The starting design is a 91-residue minibinder that lays three strands and a loop against the integrase core domain protein of Mycoplasma capricolum.

The target sequence is: MYKKTKITFENNILLDEVEKILNQNDILTFNLDSDSNSLVIGLKEHQIFSDALNILEKNNLQIKSIASLSINIDAIKR

The starting binder is: MAKYIDGLRIISKSEWKEGKNDPDLREEIKELAVKKVKEERPGATEFYSHAIFSRDDKGKPEAKVIVDYNPDEDSPFYDFVEVPIPVEEDN

This is the structural model for those sequences.
């Protein structure tokens, strides 16, 4: 079980590379969408979102927006 | 001179632009955002934060702090909220 959050990036980036970086840090990724420049992350028990954001910032990945604080099950149901 | 509203620091567009690399400003913005979340959520513990300097769809500077917290003592899942930080337009 995990909490899902959508992240949209400002920069023209390669989402496959973002996914690799996050997965290397034990952060689950879903729904890579190059048209909207976004992906969904899944945070496991005891993982904090600020750590994921820090990883992205250290890799020069600029975040534009974040969607959903609550459990987002729409991506699973659809 | 520093300005504040609702316990949060108002930053100028110039501060937004340079503030990405200003650790004292980043820490102040984060500390105030965490304090606000603590006041609004008295049962929460284990606070963490991260400051985001971005632009909206029109290119207007935006700032926000993501504040993570444990919503109930010993909860296995952390919550987070976005705390918007006011950015003044330069005239």
């Amino acid at each position: 079980m995990y909490k899902k959050t959508k992240i949209t990036f400002e920069n023209n980036i390669l989402l496959d590379e973002v996914e690799k970086i996050l997965n290397q840090n034990d952060i689950l990724t879903f729904n890579l969408d190059s048209d909207s420049n976004s992906l969904v992350i899944g945070l496991k028990e005891h993982q904090i979102f600020s750590d994921a954001l820090n990883i992205l910032e250290k890799n020069n990945l600029q975040i534009k927006s974040i969607a959903s604080l609550s459990i987002n099950i729409d991506a699973i149901k659809r | 001179m520093a300005k504040y509203i609702d316990g949060l620091r108002i930053i100028s567009k110039s501060e937004w632009k340079e503030g990405k690399n200003d650790p004292d400003l980043r820490e102040e913005i984060k500390e105030l955002a965490v304090k606000k979340v603590k006041e609004e959520r008295p049962g929460a513990t284990e606070f963490y934060s991260h400051a985001i300097f971005s632009r909206d769809d029109k290119g207007k500077p935006e700032a926000k702090v993501i504040v993570d917290y444990n919503p109930d003592e010993d909860s296995p899942f952390y919550d987070f909220v976005e705390v918007p930080i006011p950015v003044e337009e330069d005239n």

In the middle of the interface, binder H50, I52, I66 and F80 cover a surface that includes target F49, L53 and I66, while binder D68 hydrogen-bonds to target F49 and S50. The binder loop from P76 to Y78 lies along the target's N-terminus and its K44 to I48 loop. Binder R26, D57 and D79 form salt bridges with target E57, K64 and K3, respectively.

Every structure and every effect on binding here comes from computation, with nothing measured in a laboratory. Each variant changes the binder and is compared with the baseline, the best design so far.

What happens with Y78L, F80Y and E82Y together? Y78 touches target K3, H46 and I48, F80 rests on target T5, F49 and I66, and E82 grazes target I66. The variant scores below the baseline. L78 loses target H46, Y80 leaves target I66 and hydrogen-bonds to target T5, and Y82 settles against target I66. The salt bridge from binder D57 also disappears. These losses may outweigh the gains, but no single change can be blamed.

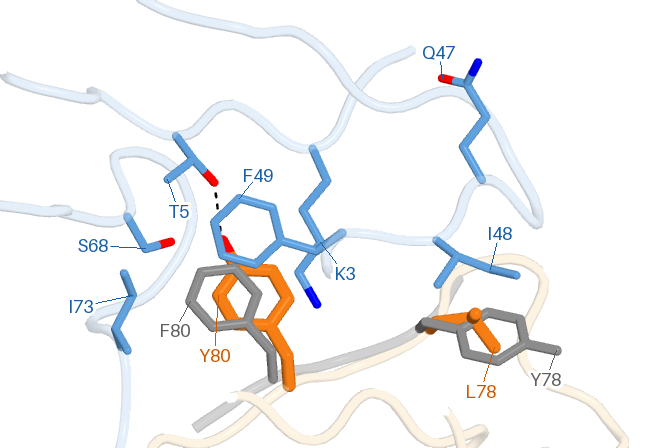
F80Y and Y78L near target K3, T5, I48 and F49, with old side chains gray, new ones orange and target residues blue. Dashes in these pictures mark polar contacts in a single prediction; a bond that most other predictions lack is treated as absent in the text.

How do R55H, D68Y and F80Y fare? R55 only brushes target E10 and K64, D68 bonds to the backbone of target F49 and S50, and F80 leans on target F49. This variant is far less likely to bind, by the model, and cannot be placed reliably. Losing the aspartate's hydrogen bonds is a plausible cause, though the changes are not separated here.

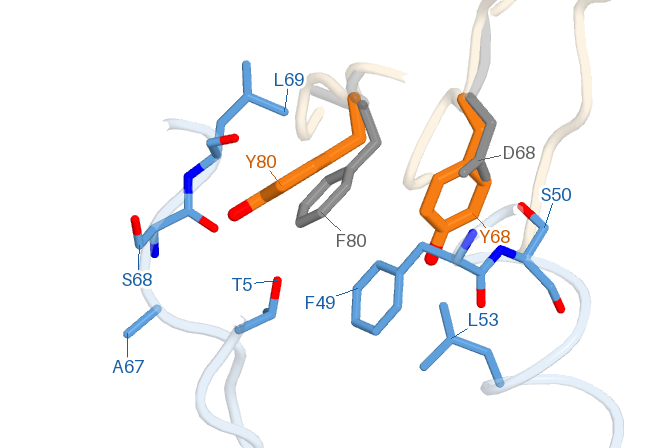
D68Y and F80Y, laid onto the earlier design's pose, beside target T5, F49, S50 and L53.

Does F53Y matter, where the phenylalanine just reaches target Q62? It scores about level with the baseline and is not kept. The tyrosine finds no lasting partner, so its hydroxyl probably has nothing to offer the target.

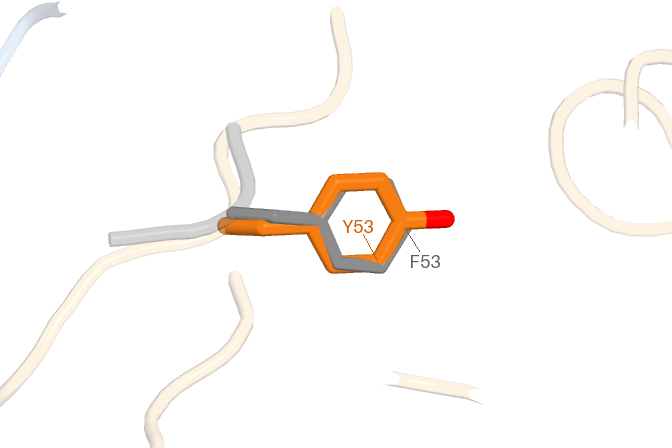
F53Y, with no target residue close enough to be drawn.

What about F53M, S75A and Y78K? F53 skims target Q62, S75 has no regular contact, and Y78 lies against target H46 and I48 while its backbone bonds to target K3. The result scores far below the baseline, with no trustworthy bound arrangement. Trading the ring at 78 for a flexible, charged chain is the natural suspect, although it is not tested alone.

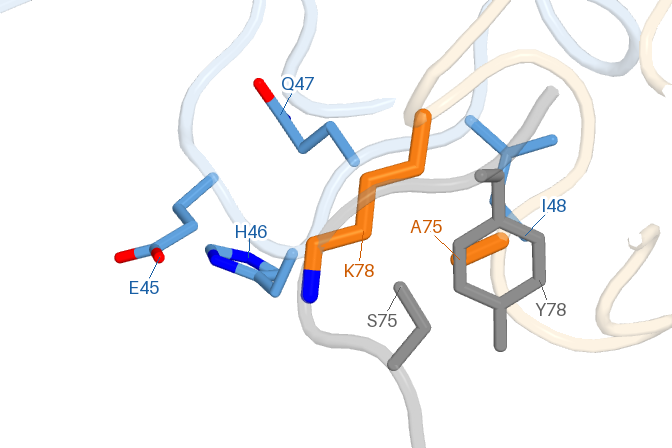
Y78K and S75A near target E45, H46, Q47 and I48.

What does P76G do to a proline that touches target E45 and shares a backbone hydrogen bond with target H46? The variant scores about the same, and the baseline stands. Glycine gives up the contact with target E45 but keeps the hydrogen bond, suggesting that the backbone does the useful work here.

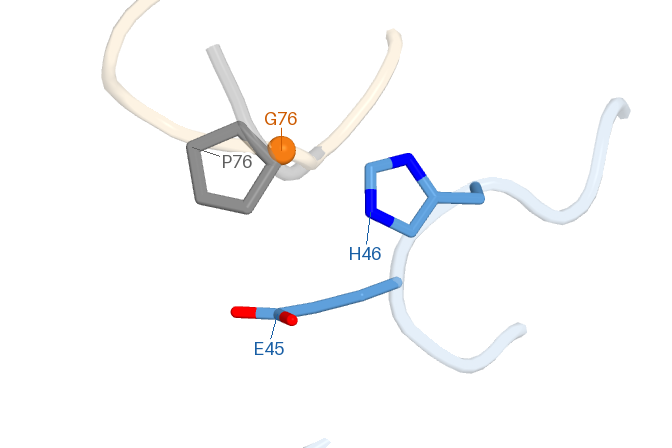
P76G beside target E45 and H46.

Next door, F77 nestles among target M1, Y2, K3, K44 and E45, so what follows from F77W? It scores above the baseline and is carried forward. Tryptophan touches the same residues, and binder S54 now rests against target K64. The larger ring probably covers this patch more fully, including the nonpolar stems of its charged side chains.

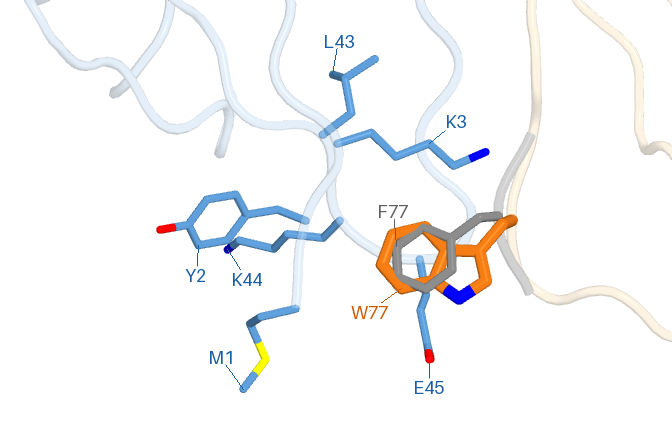
F77W among target M1, Y2, K3, L43, K44 and E45.

What comes of E82Q, which removes a charge from a residue in faint contact with target I66? By the model, this variant is more likely to bind, and it becomes the baseline. Q82 lies against target I66 and hydrogen-bonds to its backbone. An amide can donate a hydrogen bond where a charged carboxylate cannot, which likely explains the gain.

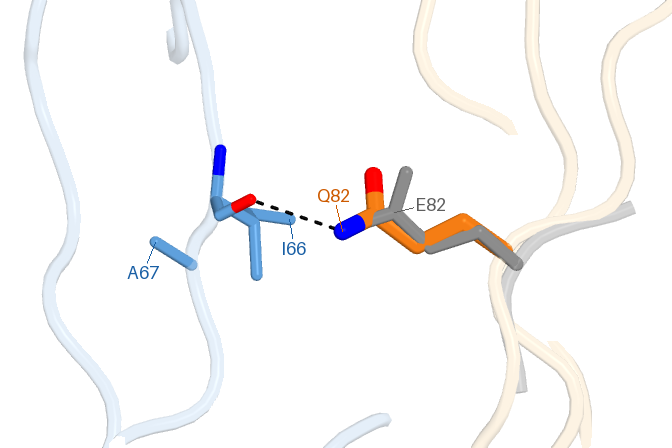
E82Q beside target I66 and A67.

How does the design respond to F53Y, R55V and D56L? F53 grazes target Q62, R55 grazes target E10 and K64, and D56 has no consistent partner. The variant scores much like the baseline and is set aside. V55 makes a backbone hydrogen bond to target E10, while Y53 stays marginal and L56 stays unengaged. These side chains seem to contribute little.

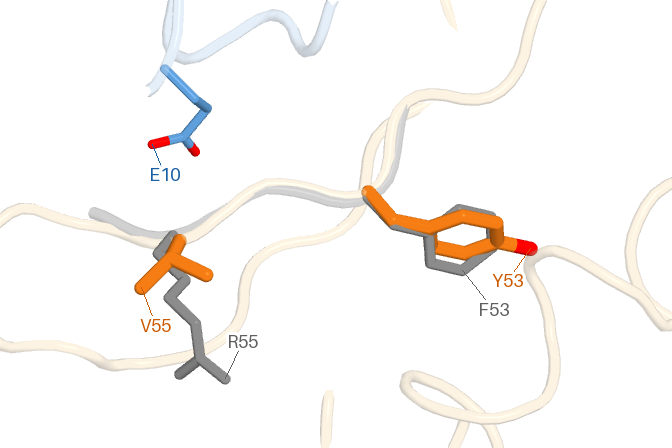
R55V and F53Y, with target E10.

And if the charges are rearranged by K20R, R55E and D56A? K20 lightly meets target Q62, R55 sits at the fringe of target E10 and K64, and D56 holds nothing on the target. The score hardly moves, so the baseline remains. The new residues are just as peripheral, which may be why even a charge reversal is tolerated.

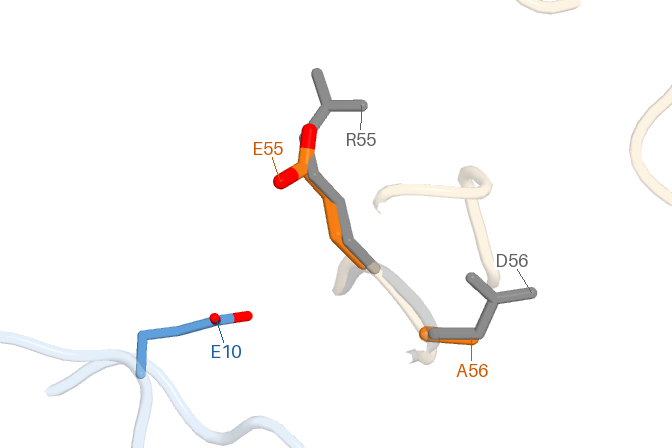
R55E and D56A, with target E10.

What does D68F do alone? The aspartate sits against target I48, F49 and S50, bonding to the backbone of the latter two and to the serine's side chain. The variant scores far below the baseline, and its position on the target becomes uncertain. A carboxylate suits the exposed backbone NH groups at the start of a helix, whereas a bulky ring probably crowds the site and leaves them unsatisfied. That also fits the earlier variant containing D68Y.

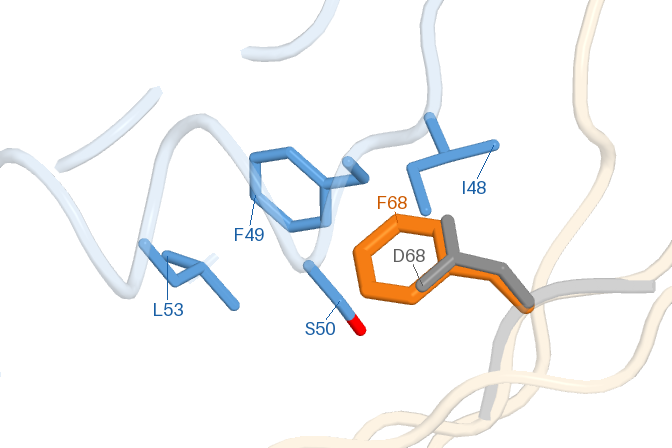
D68F, laid onto the earlier design's pose, near target I48, F49, S50 and L53.

Where does S54D lead, given that the serine lightly touches target E10, I63 and K64? The design is less likely to bind, by the model. The aspartate lands close to target E10, so repulsion between the two negative charges is the likely cost.

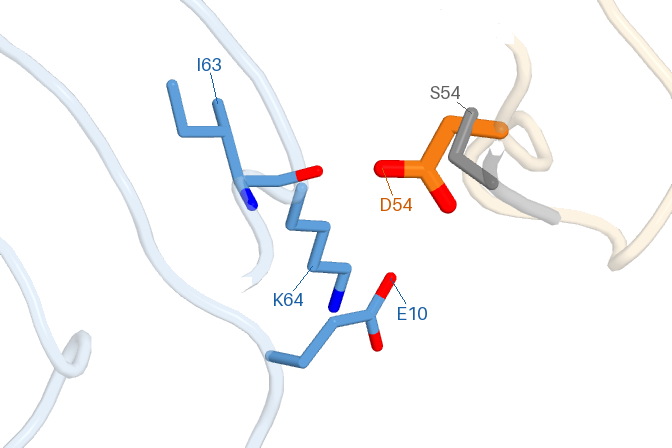
S54D near target E10, I63 and K64.

What is the effect of Y48I, I52M and Q82T? Y48 rests on target I48, I52 on target L53, and Q82 bonds to the backbone of target I66. Together they score far below the baseline. The new isoleucine still meets target I48, M52 shifts to target I63 and I66, and T82 loses hold of the target. Threonine may be too short to replace the glutamine, though the other changes could share the blame.

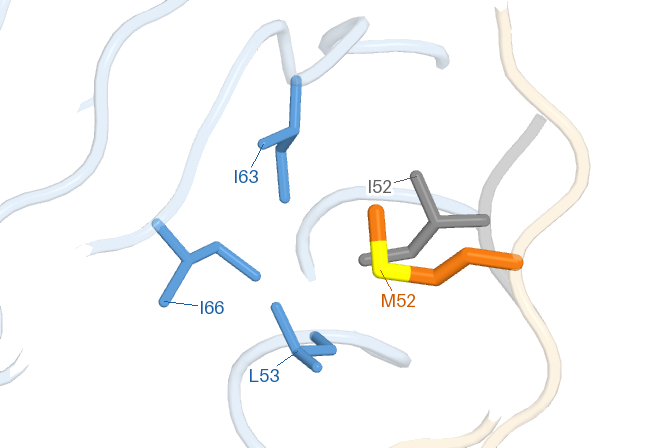
I52M near target L53, I63 and I66.

How about W77D, at the ring lying between the target's N-terminus and its K44 and E45? The model makes this variant far less likely to bind. D77 keeps close contact only with target K3 and puts a negative charge near target E45. Lost surface and repulsion probably add up, despite a new contact between binder I52 and target I66.

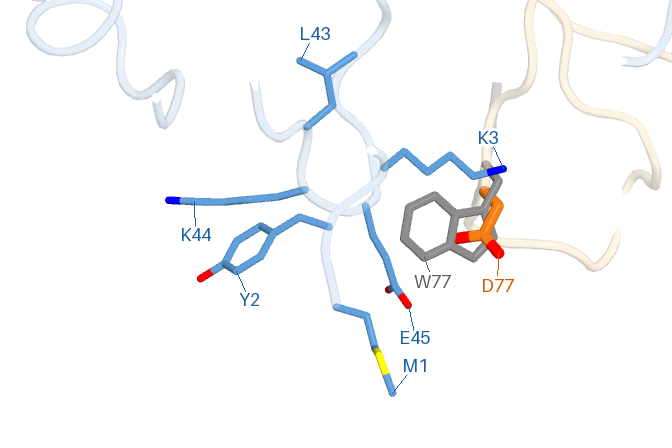
W77D among target M1, Y2, K3, L43, K44 and E45.

Does E40L make a difference, at a helix position with no persistent target contact? It scores roughly level with the baseline and is not adopted. Leucine does reach target I71, but this nonpolar contact is apparently too little by itself.

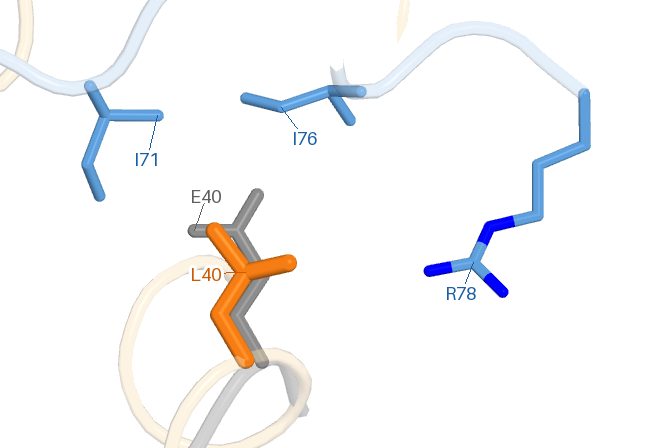
E40L, with the old binder laid onto the new pose, near target I71, I76 and R78.

What happens when I52V shortens the side chain resting on target L53? The variant is about as likely to bind, by the model, and the baseline holds. Valine only skims target L53, so a little looseness seems acceptable here.

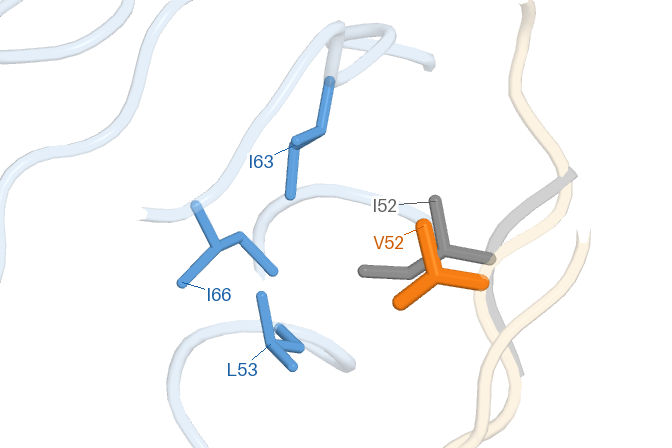
I52V near target L53, I63 and I66.

What if E40L, D74G and P76G come together? Neither E40 nor D74 engages the target steadily, while P76 meets target E45 and H46. This variant scores above the baseline, and all three changes are carried forward. L40 touches target I71, G76 keeps the backbone bond to target H46, and G74 has no partner. Binder F80 gains target S68, and binder V81 gains target L69 and I71. Neither E40L nor P76G helps alone, so D74G or the combination may let the third strand settle closer.

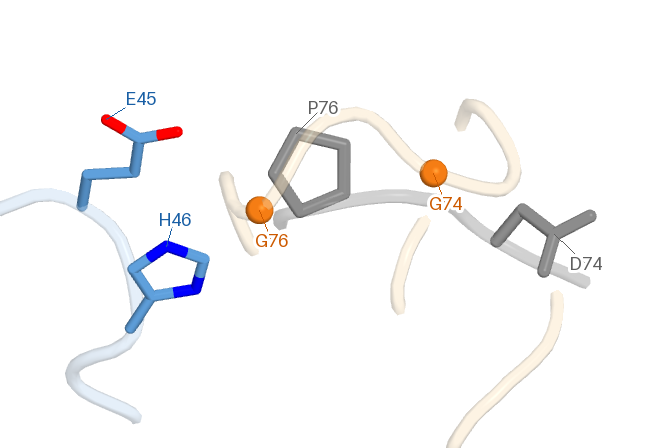
P76G and D74G near target E45 and H46.

How do K36H, I52A and F53A turn out? K36 has no stable contact, I52 leans on target L53, and the backbone of F53 now bonds to target Q62. They score below the baseline. H36 reaches target I76, but both alanines make only glancing contact. Binder D57 loses its salt bridge, binder I66 leaves target I66, and binder Y78 loses its bond to target K3. Removing so much bulk from the first strand may loosen the wider fit.

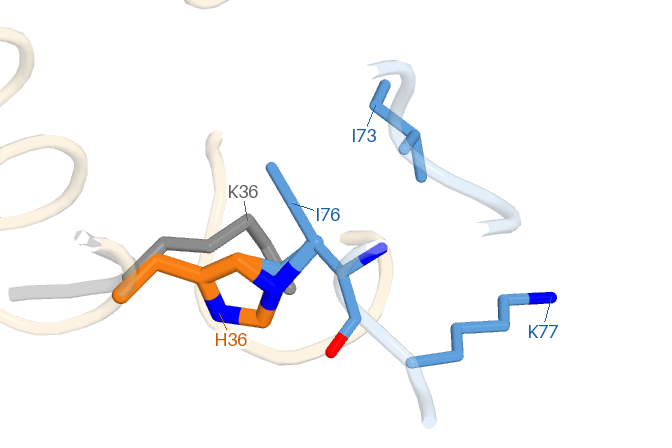
K36H near target I73, I76 and K77.

What do D6F, K64E and F80I bring? D6 touches target I73, binder K64 brushes target K64 and S65, and F80 covers target T5, F49, I66 and S68. By the model, the variant is less likely to bind. F6 meets target K77 and R78, E64 grazes target I66, and I80 keeps target F49 but trades its other partners for target K3 and L69. Contacts shift elsewhere too, with binder W77 losing target K3. The missing ring at 80 may be responsible, but it is not isolated.

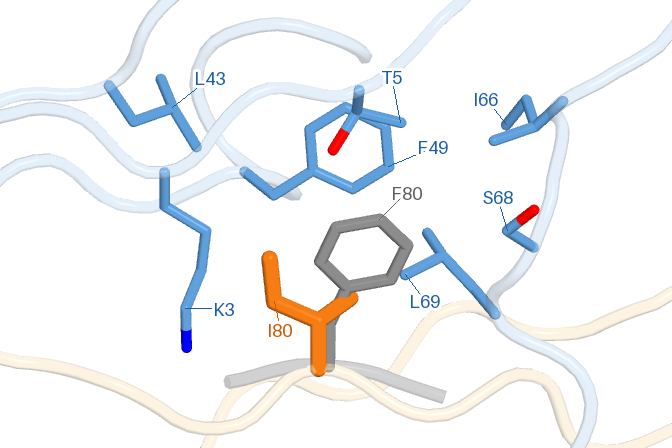
F80I among target K3, T5, F49, I66, S68 and L69.

What does D57N do, where the aspartate forms a salt bridge with target K64? It scores about even with the baseline, which stays in place. Asparagine only just reaches the lysine, suggesting that this bridge contributes little, perhaps because water competes for both charges.

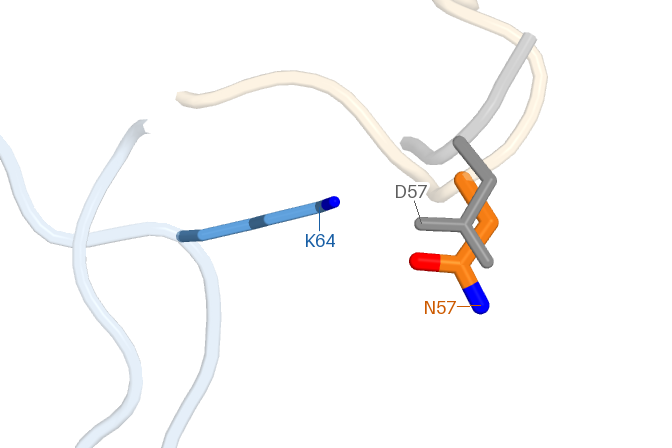
D57N beside target K64.

The best design overall carries E40L, D74G, P76G, F77W and E82Q. It scores far above the starting design, and its interface is predicted with confidence.

Its sequence is: MAKYIDGLRIISKSEWKEGKNDPDLREEIKELAVKKVKELRPGATEFYSHAIFSRDDKGKPEAKVIVDYNPDEGSGWYDFVQVPIPVEEDN

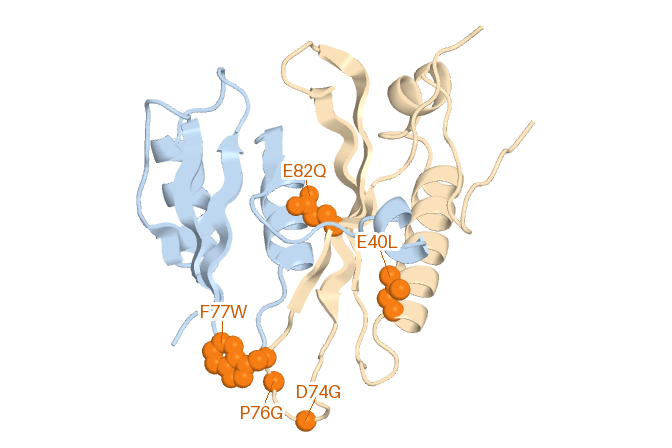
The final complex, with the target pale blue, the binder pale orange and side chains that differ from the start as orange spheres.

So what does this target want from a binder? The predictions favor an aspartate at binder position 68 to meet the backbone of target F49 and S50, and a large aromatic at 77, with tryptophan the best tried, beside the target's N-terminus. They also favor glutamine at 82, which in the final design hydrogen-bonds along target I66, S68, L69 and I71.

Between these anchors, nonpolar side chains at binder 52, 66 and 80 cover target F49, L53 and I66, with valine tolerated at 52. Keeping binder Y78 and F80 looks prudent, although they are only ever replaced alongside other changes. Leucine at 40 with glycines at 74 and 76 is favored as a set, while positions 53, 55, 56 and 57 allow some freedom.

The predictions argue against a ring at 68, an acid at 77 near target E45, and an acid at 54 near target E10. Less certainly, they also argue against shortening the side chain at 82 or cutting both 52 and 53 back to alanine.